The target, an EthD domain-containing protein, has this sequence: MTVNATVLYPTEADATFDLDYYLKTHMPLVSKNWSKYGLKSWQVIQYQTAPDGSKPYNIGALLTWESADGLKNALAGEEAATVFGDVPNFSNKSPIFIAGDIVGTS

The starting binder, a nanobody, has this one: EVQLVESGGGLVQPGRSLTLSCAASGFLSKYFIYGWYRQAPGKQRELVAAISDGGTNYADSVKGRFTISRDNAKNSIYLQMNSLRPEDTALYYCARTFDNIPPDYAVWGQGTQVTVSS

Predicted complex (target, then binder):
């Protein structure tokens, strides 16, 4: 069953995020290291401020995986240190990670 | 895949000490949390100690008696267990986990048995 991993970077007063690096360097690095585990695609979202003025997250990434086992194997692999080790090059905050089955599409 | 192999368990008398070792098949990274967990018969697995770039954390039941450490040159995590008690009897697991990532994605060792008995 296809799964999604969602990575969210918080909006905080002292948070910094280099979106150009993320798109041009980090996400290609993720694809290079994790495609063998079944990473199918990714989307990066720059969030808007909500109508109530809140913006809990600034940047999100939606990663589609062929299977839950593929995602698990990617996180357990040797390459995970390279992927997570790259985070300081674009963000001074640790992301929030959530995952689940894709139970519907159009 | 990163593998974790525990060693150093055994049968010891109350009040004695043991050192557990956990050898990783790859380099230790400051971006992960390494820890020791234990599971006694009929009980749920519980955190004993964790070490990360931000420091160490201990279960209340072992504070002052157990010490976690890491040796990056040897790709190893250690648990020094002093003043052992019968209630420390359990299967001890080494784990690699992530900050803010569900434990379902952790890497687990197979465990080493510690038995504290007269």
């Amino acid at each position: 069953m296809t799964v999604n991993a969602t990575v969210l970077y918080p909006t905080e007063a002292d948070a910094t995020f280099d979106l150009d690096y993320y798109l041009k360097t980090h996400m290609p690095l993720v694809s290079k290291n994790w495609s063998k585990y079944g990473l199918k695609s990714w989307q990066v979202i720059q969030y808007q401020t909500a109508p109530d003025g809140s913006k809990p997250y600034n940047i999100g990434a939606l990663l589609t995986w062929e299977s839950a086992d593929g995602l698990k194997n990617a996180l357990a692999g040797e390459e995970a240190a390279t992927v997570f080790g790259d985070v300081p090059n674009f963000s001074n905050k640790s992301p929030i990670f959530i995952a689940g089955d894709i139970v519907g599409t159009s | 895949e990163v593998q974790l192999v525990e060693s150093g368990g055994g049968l010891v008398q109350p009040g004695r000490s043991l050192t557990l070792s956990c050898a990783a098949s790859g380099f230790l990274s400051k971006y992960f949390i390494y820890g020791w967990y234990r599971q006694a018969p009929g009980k749920q697995r519980e955190l004993v100690a964790a070490i990360s770039d931000g420091g160490t954390n201990y279960a209340d039941s072992v504070k002052g008696r157990f010490t976690i450490s890491r040796d990056n040159a040897k790709n190893s995590i250690y648990l020094q267990m002093n003043s052992l008690r019968p209630e420390d009897t359990a299967l001890y697991y080494c784990a690699r986990t992530f900050d803010n990532i569900p434990p379902d994605y952790a890497v687990w060792g197979q465990g080493t048995q510690v038995t504290v008995s007269s």

The site joins a helical stretch of the target, including Leu75, Ala76 and Phe84, to a strand running from Pro95 to Ala99. It is largely nonpolar, and the nanobody meets it with CDR1, CDR3 and its N-terminus. Residues are numbered sequentially along each chain, not by an antibody scheme. All structures and outcomes here come from computation, not experiment. Each candidate is compared with the baseline, the best design so far.

The first replacement is Y31H in CDR1, where the tyrosine lies against target Phe84 and Gly85. The candidate ranks about level, and the baseline stands. Histidine keeps only the Gly85 contact, while binder Asn100 gains a hydrogen bond to the backbone of target Pro95, which may offset the loss.

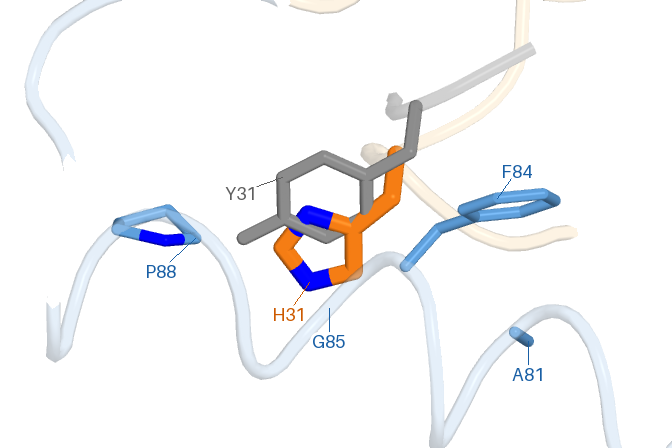
Y31H near target Ala81, Phe84, Gly85 and Pro88, with the old side chain gray, the new one orange and target residues blue. Dashes in these pictures mark polar contacts in a single prediction; a bond that most other predictions lack is treated as absent in the text.

R96I replaces a CDR3 arginine that hydrogen-bonds to the backbone of target Leu75. The predicted effect is negative. No reliable pose emerges, but an isoleucine side chain cannot donate that bond, which is a plausible cause.

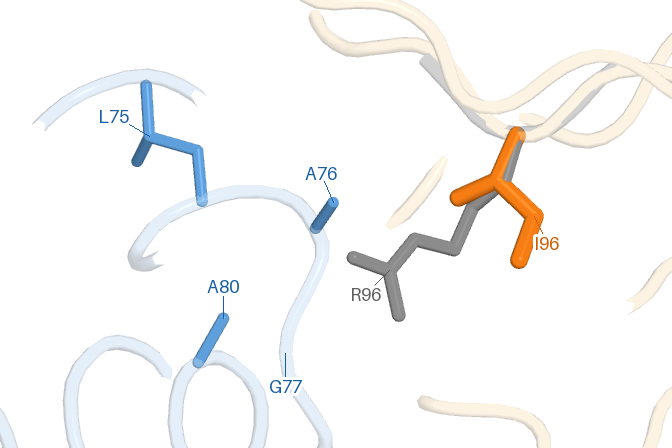
R96I laid onto the baseline pose, near target Leu75, Ala76, Gly77 and Ala80.

N100I puts a nonpolar side chain in CDR3 where asparagine rests against target Ile96. This candidate ranks lower. Its placement is uncertain, so contacts cannot explain the result.

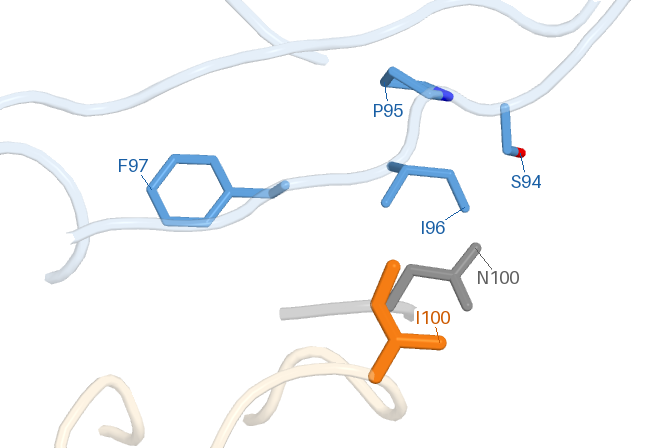
N100I laid onto the baseline pose, beside target Ser94 to Phe97.

R96Q exchanges the arginine bonded to target Leu75 for a neutral amide. It ranks far lower, with no dependable pose. Glutamine can donate hydrogen bonds, so its shorter reach or missing charge may be responsible.

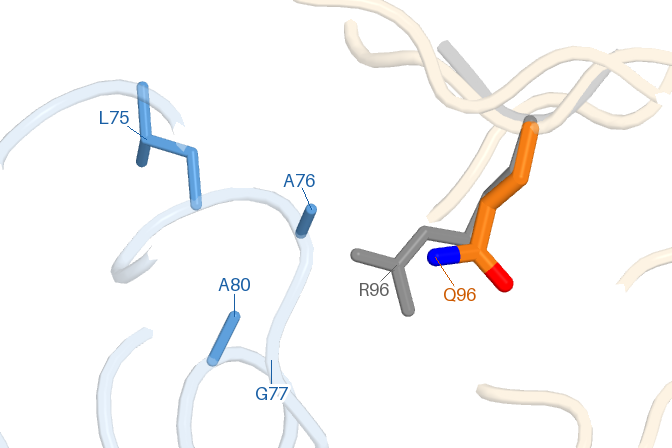
R96Q laid onto the baseline pose, near target Leu75, Ala76, Gly77 and Ala80.

F98L removes a CDR3 ring that contacts target Leu75 and Phe84. The candidate ranks higher and becomes the baseline. Leucine sits against target Leu75 and Phe97, and binder Tyr105 gains target Ala68 while leaving Leu75. Binder Phe32 and Pro102 lose target Ala81 and Phe97, respectively. The smaller side chain probably lets the loop settle better between helix and strand.

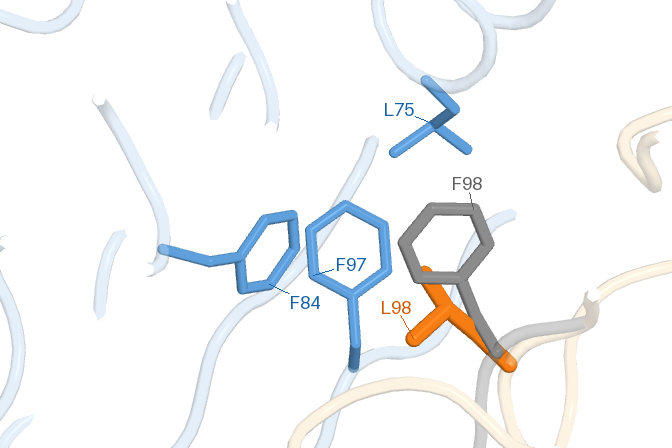
F98L among target Leu75, Phe84 and Phe97, with the old binder laid onto the new pose.

D99S alters a CDR3 aspartate that only grazes target Phe97. The predicted effect is neutral, and the aspartate stays. Serine makes the same marginal contact, suggesting that this side chain contributes little to recognition.

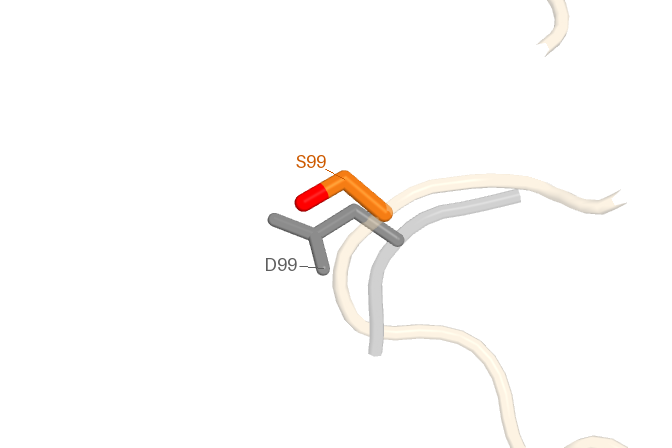
D99S, with no target residue close enough to be drawn.

L98W enlarges the binder leucine lying against target Leu75 and Phe97. The predicted effect is strongly negative. Tryptophan contacts target Leu75 and Phe84, binder Ile101 loses target Phe97, and binder Tyr105 shifts from target Ala68 back to Leu75. The bulky ring seems to undo the fit that leucine allows.

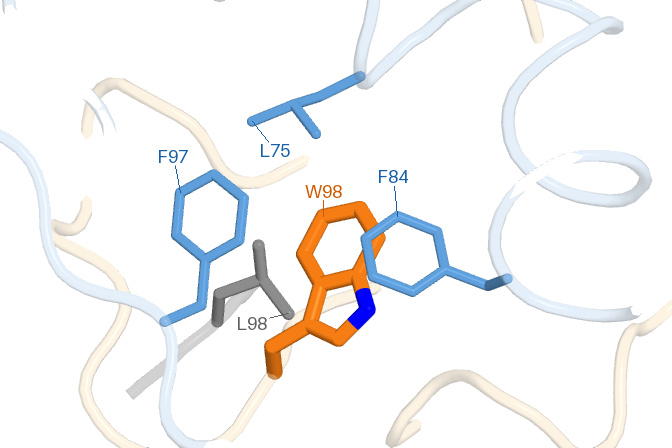
L98W among target Leu75, Phe84 and Phe97.

F32P places proline in CDR1, where phenylalanine meets target Phe84. The candidate ranks far lower and cannot be placed with confidence. Proline removes an aromatic contact and restricts the backbone, and either could account for the drop.

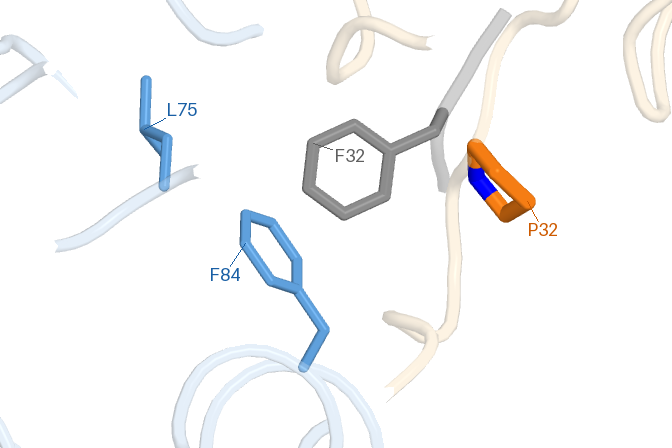
F32P laid onto the baseline pose, near target Leu75 and Phe84.

S29N changes a CDR1 serine that has no steady contact with the target. The predicted effect is positive, and the replacement joins F98L in the baseline. Asparagine brushes target Ala80, Ala81 and Phe84. Its extra reach may help, though such light contacts do not fully explain the gain.

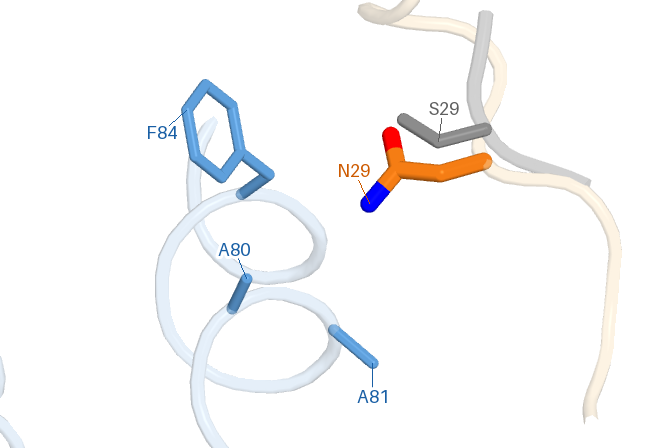
S29N beside target Ala80, Ala81 and Phe84.

L98F restores phenylalanine where the binder leucine touches target Leu75 and Phe97. It ranks far lower. The ring trades both partners for target Phe84, and binder Ile101 loses target Ala99. Gains elsewhere, by binder Tyr31 on target Pro88 and binder Tyr105 on target Leu75 and Ala99, do not compensate. Both aromatic residues tried here miss target Phe97, which suggests that shape matters more than size of nonpolar surface.

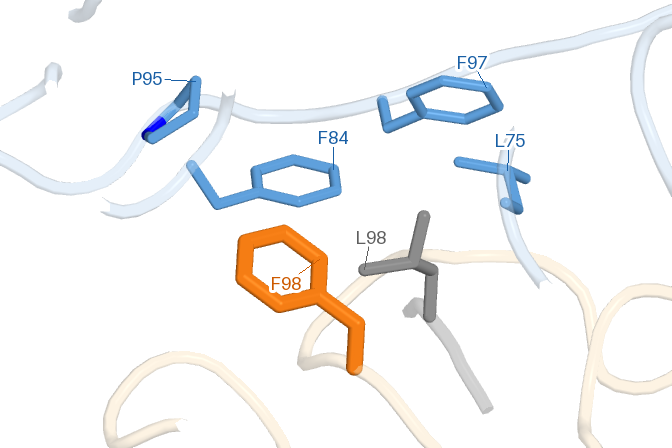
L98F among target Leu75, Phe84, Pro95 and Phe97.

Y105L replaces a CDR3 tyrosine lying along target Ala68, Leu71 and Lys72. The predicted effect is large and negative. Leucine keeps only Leu71 and Lys72, while binder Leu98 loses target Leu75 and binder Ile101 loses target Ile98 and Ala99. The tyrosine may therefore brace the rest of the loop.

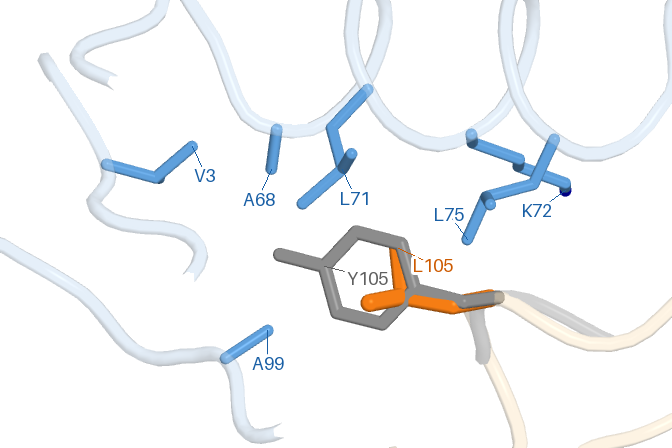
Y105L near target Ala68, Leu71, Lys72, Leu75 and Ala99.

I101L swaps isomers at a CDR3 position that contacts target Phe97, Ile98 and Ala99. The candidate ranks higher and is carried forward. Leucine has the same partners, so the contacts do not explain the gain. Moving the branch away from the backbone may ease the fit against the strand.

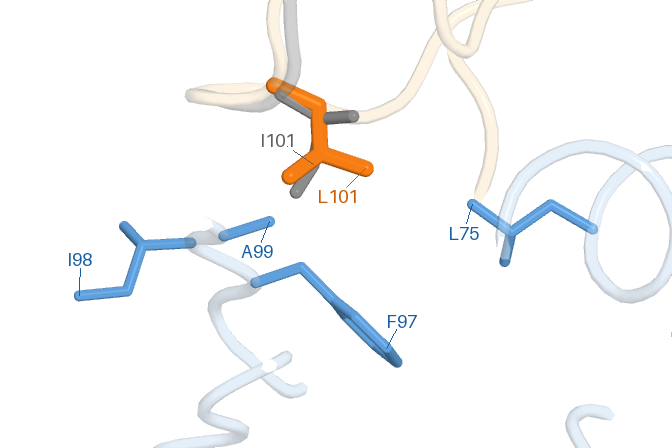
I101L beside target Leu75, Phe97, Ile98 and Ala99.

R96I is applied to this baseline, whose arginine still bonds to the backbone of target Leu75. Here it ranks far lower. The pose is again unresolved, consistent with the arginine acting as an anchor.

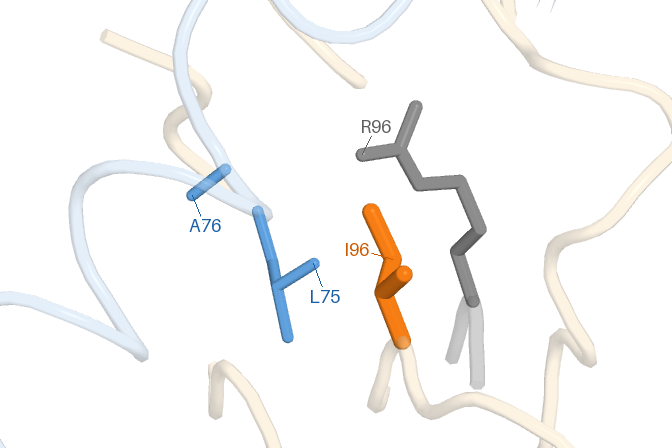
R96I near target Leu75 and Ala76.

Y105L also recurs, with the tyrosine now touching target Ala99 as well as Ala68, Leu71 and Lys72. The predicted effect is strongly negative. Leucine reaches neither alanine, and binder Leu98 again loses target Leu75. In CDR1, Tyr31 moves from target Ser94 and Pro95 to Gly85 and Pro88, and binder Phe32 picks up target Ala80. Losing the ring appears to shift the binder across the site.

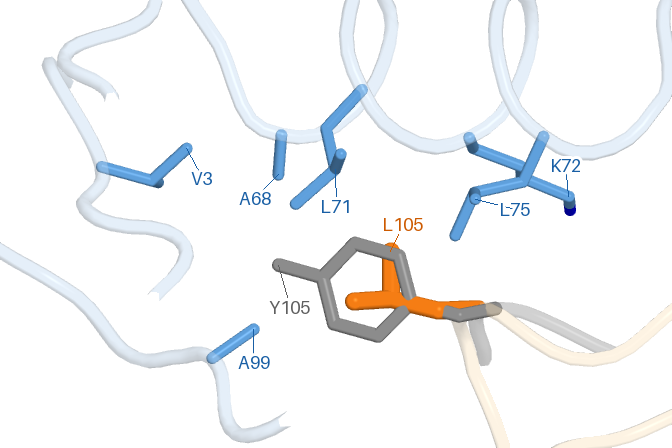
Y105L near target Val3, Ala68, Leu71, Lys72, Leu75 and Ala99.

Y105F removes only the hydroxyl from the tyrosine that spans the target helix and Ala99. This candidate ranks lower. Phenylalanine holds target Ala68, Leu71 and Lys72 but loses Ala99. The penalty is milder than for leucine, suggesting that the ring serves the helix while the hydroxyl extends to the strand.

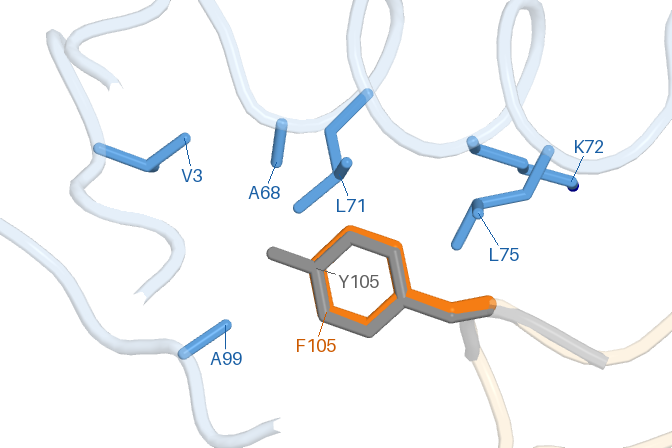
Y105F beside target Ala68, Leu71, Lys72 and Ala99.

R96K substitutes another positive side chain for the arginine bonded to target Leu75. It ranks far lower. Lysine only skims Leu75 and makes no hydrogen bond to it, so charge alone seems insufficient without arginine's longer reach and flat guanidinium group.

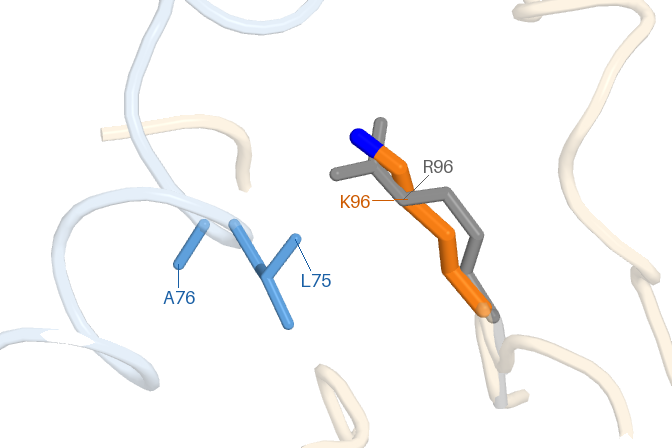
R96K near target Leu75 and Ala76.

Y31L replaces the CDR1 ring that now covers target Phe84, Val87, Ser94 and Pro95. A large negative effect is predicted. Leucine keeps all these partners, and binder Tyr105 gains target Leu75, so the contacts offer no clear explanation. A flat ring may suit this patch better, which would also fit the earlier tolerance of histidine.

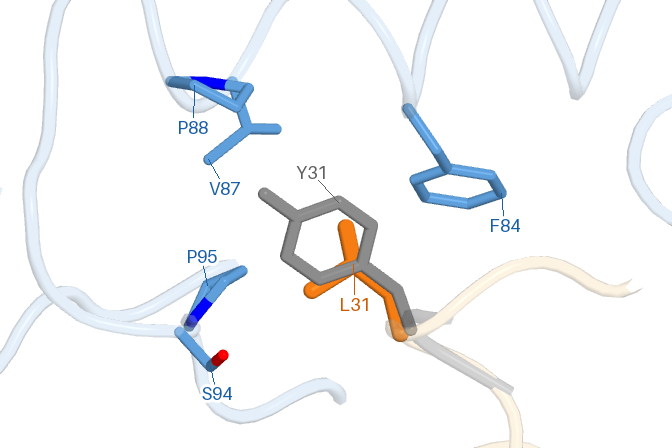
Y31L among target Phe84, Val87, Pro88, Ser94 and Pro95.

Y105D puts a short, acidic side chain where tyrosine meets target Ala68, Leu71, Lys72 and Ala99. The candidate ranks far lower and has no trustworthy pose. Despite the nearby lysine, a carboxylate is probably costly to bury on this mostly nonpolar surface, and it cannot fill the ring's space.

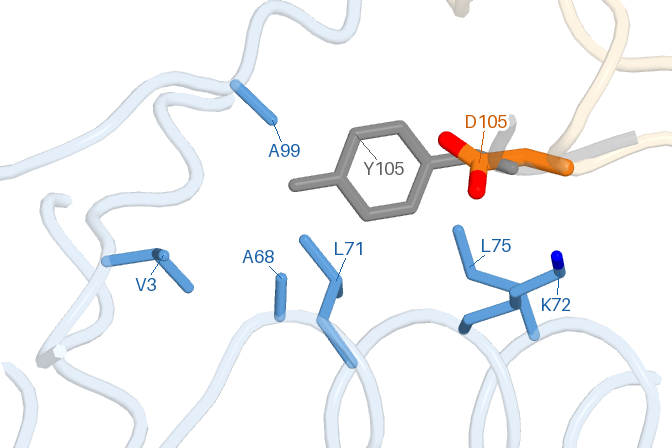
Y105D near target Ala68, Leu71, Lys72 and Ala99.

V107Y enlarges a CDR3 valine that rests on target Ala76. The predicted effect is strongly negative. Tyrosine still touches Ala76, but binder Glu1 no longer does, which suggests that the ring crowds the nanobody's N-terminus.

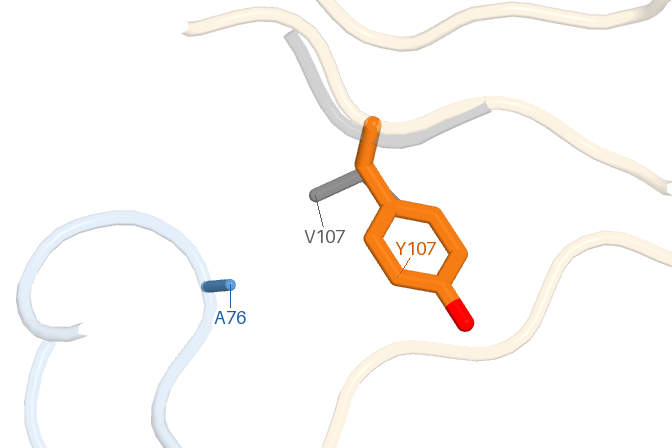
V107Y beside target Ala76.

The best design in the series carries S29N, F98L and I101L. It ranks far higher than the start, and its interface is predicted with confidence.

Its sequence is: EVQLVESGGGLVQPGRSLTLSCAASGFLNKYFIYGWYRQAPGKQRELVAAISDGGTNYADSVKGRFTISRDNAKNSIYLQMNSLRPEDTALYYCARTLDNLPPDYAVWGQGTQVTVSS

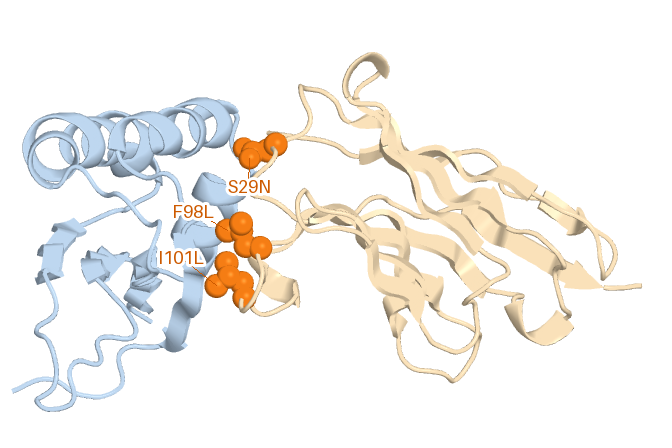
The whole final complex, with the target pale blue, the binder pale orange and the side chains changed by S29N, F98L and I101L as orange spheres.

Against this target, the predictions favor a CDR3 that bridges helix and strand with closely fitted side chains. Leucine is preferred at binder position 98, among target Leu75, Phe84 and Phe97, and at position 101, along target Phe97 to Ala99. Binder position 105 does best with tyrosine, ring and hydroxyl together. The polar anchors engage the target's backbone: binder Arg96 bonds to target Leu75, and the backbone of binder Val2 bonds to target Ala76, which also contacts binder Glu1 and the compact Val107. In CDR1, the predictions favor rings at positions 31 and 32 against target Phe84, with asparagine at 29 on the rim.

They disfavor aromatic bulk at binder positions 98 and 107, leucine at 31, proline at 32, isoleucine at 100, and smaller or acidic side chains at 105. Every substitute tried for binder Arg96 ranks lower, even lysine with the same charge.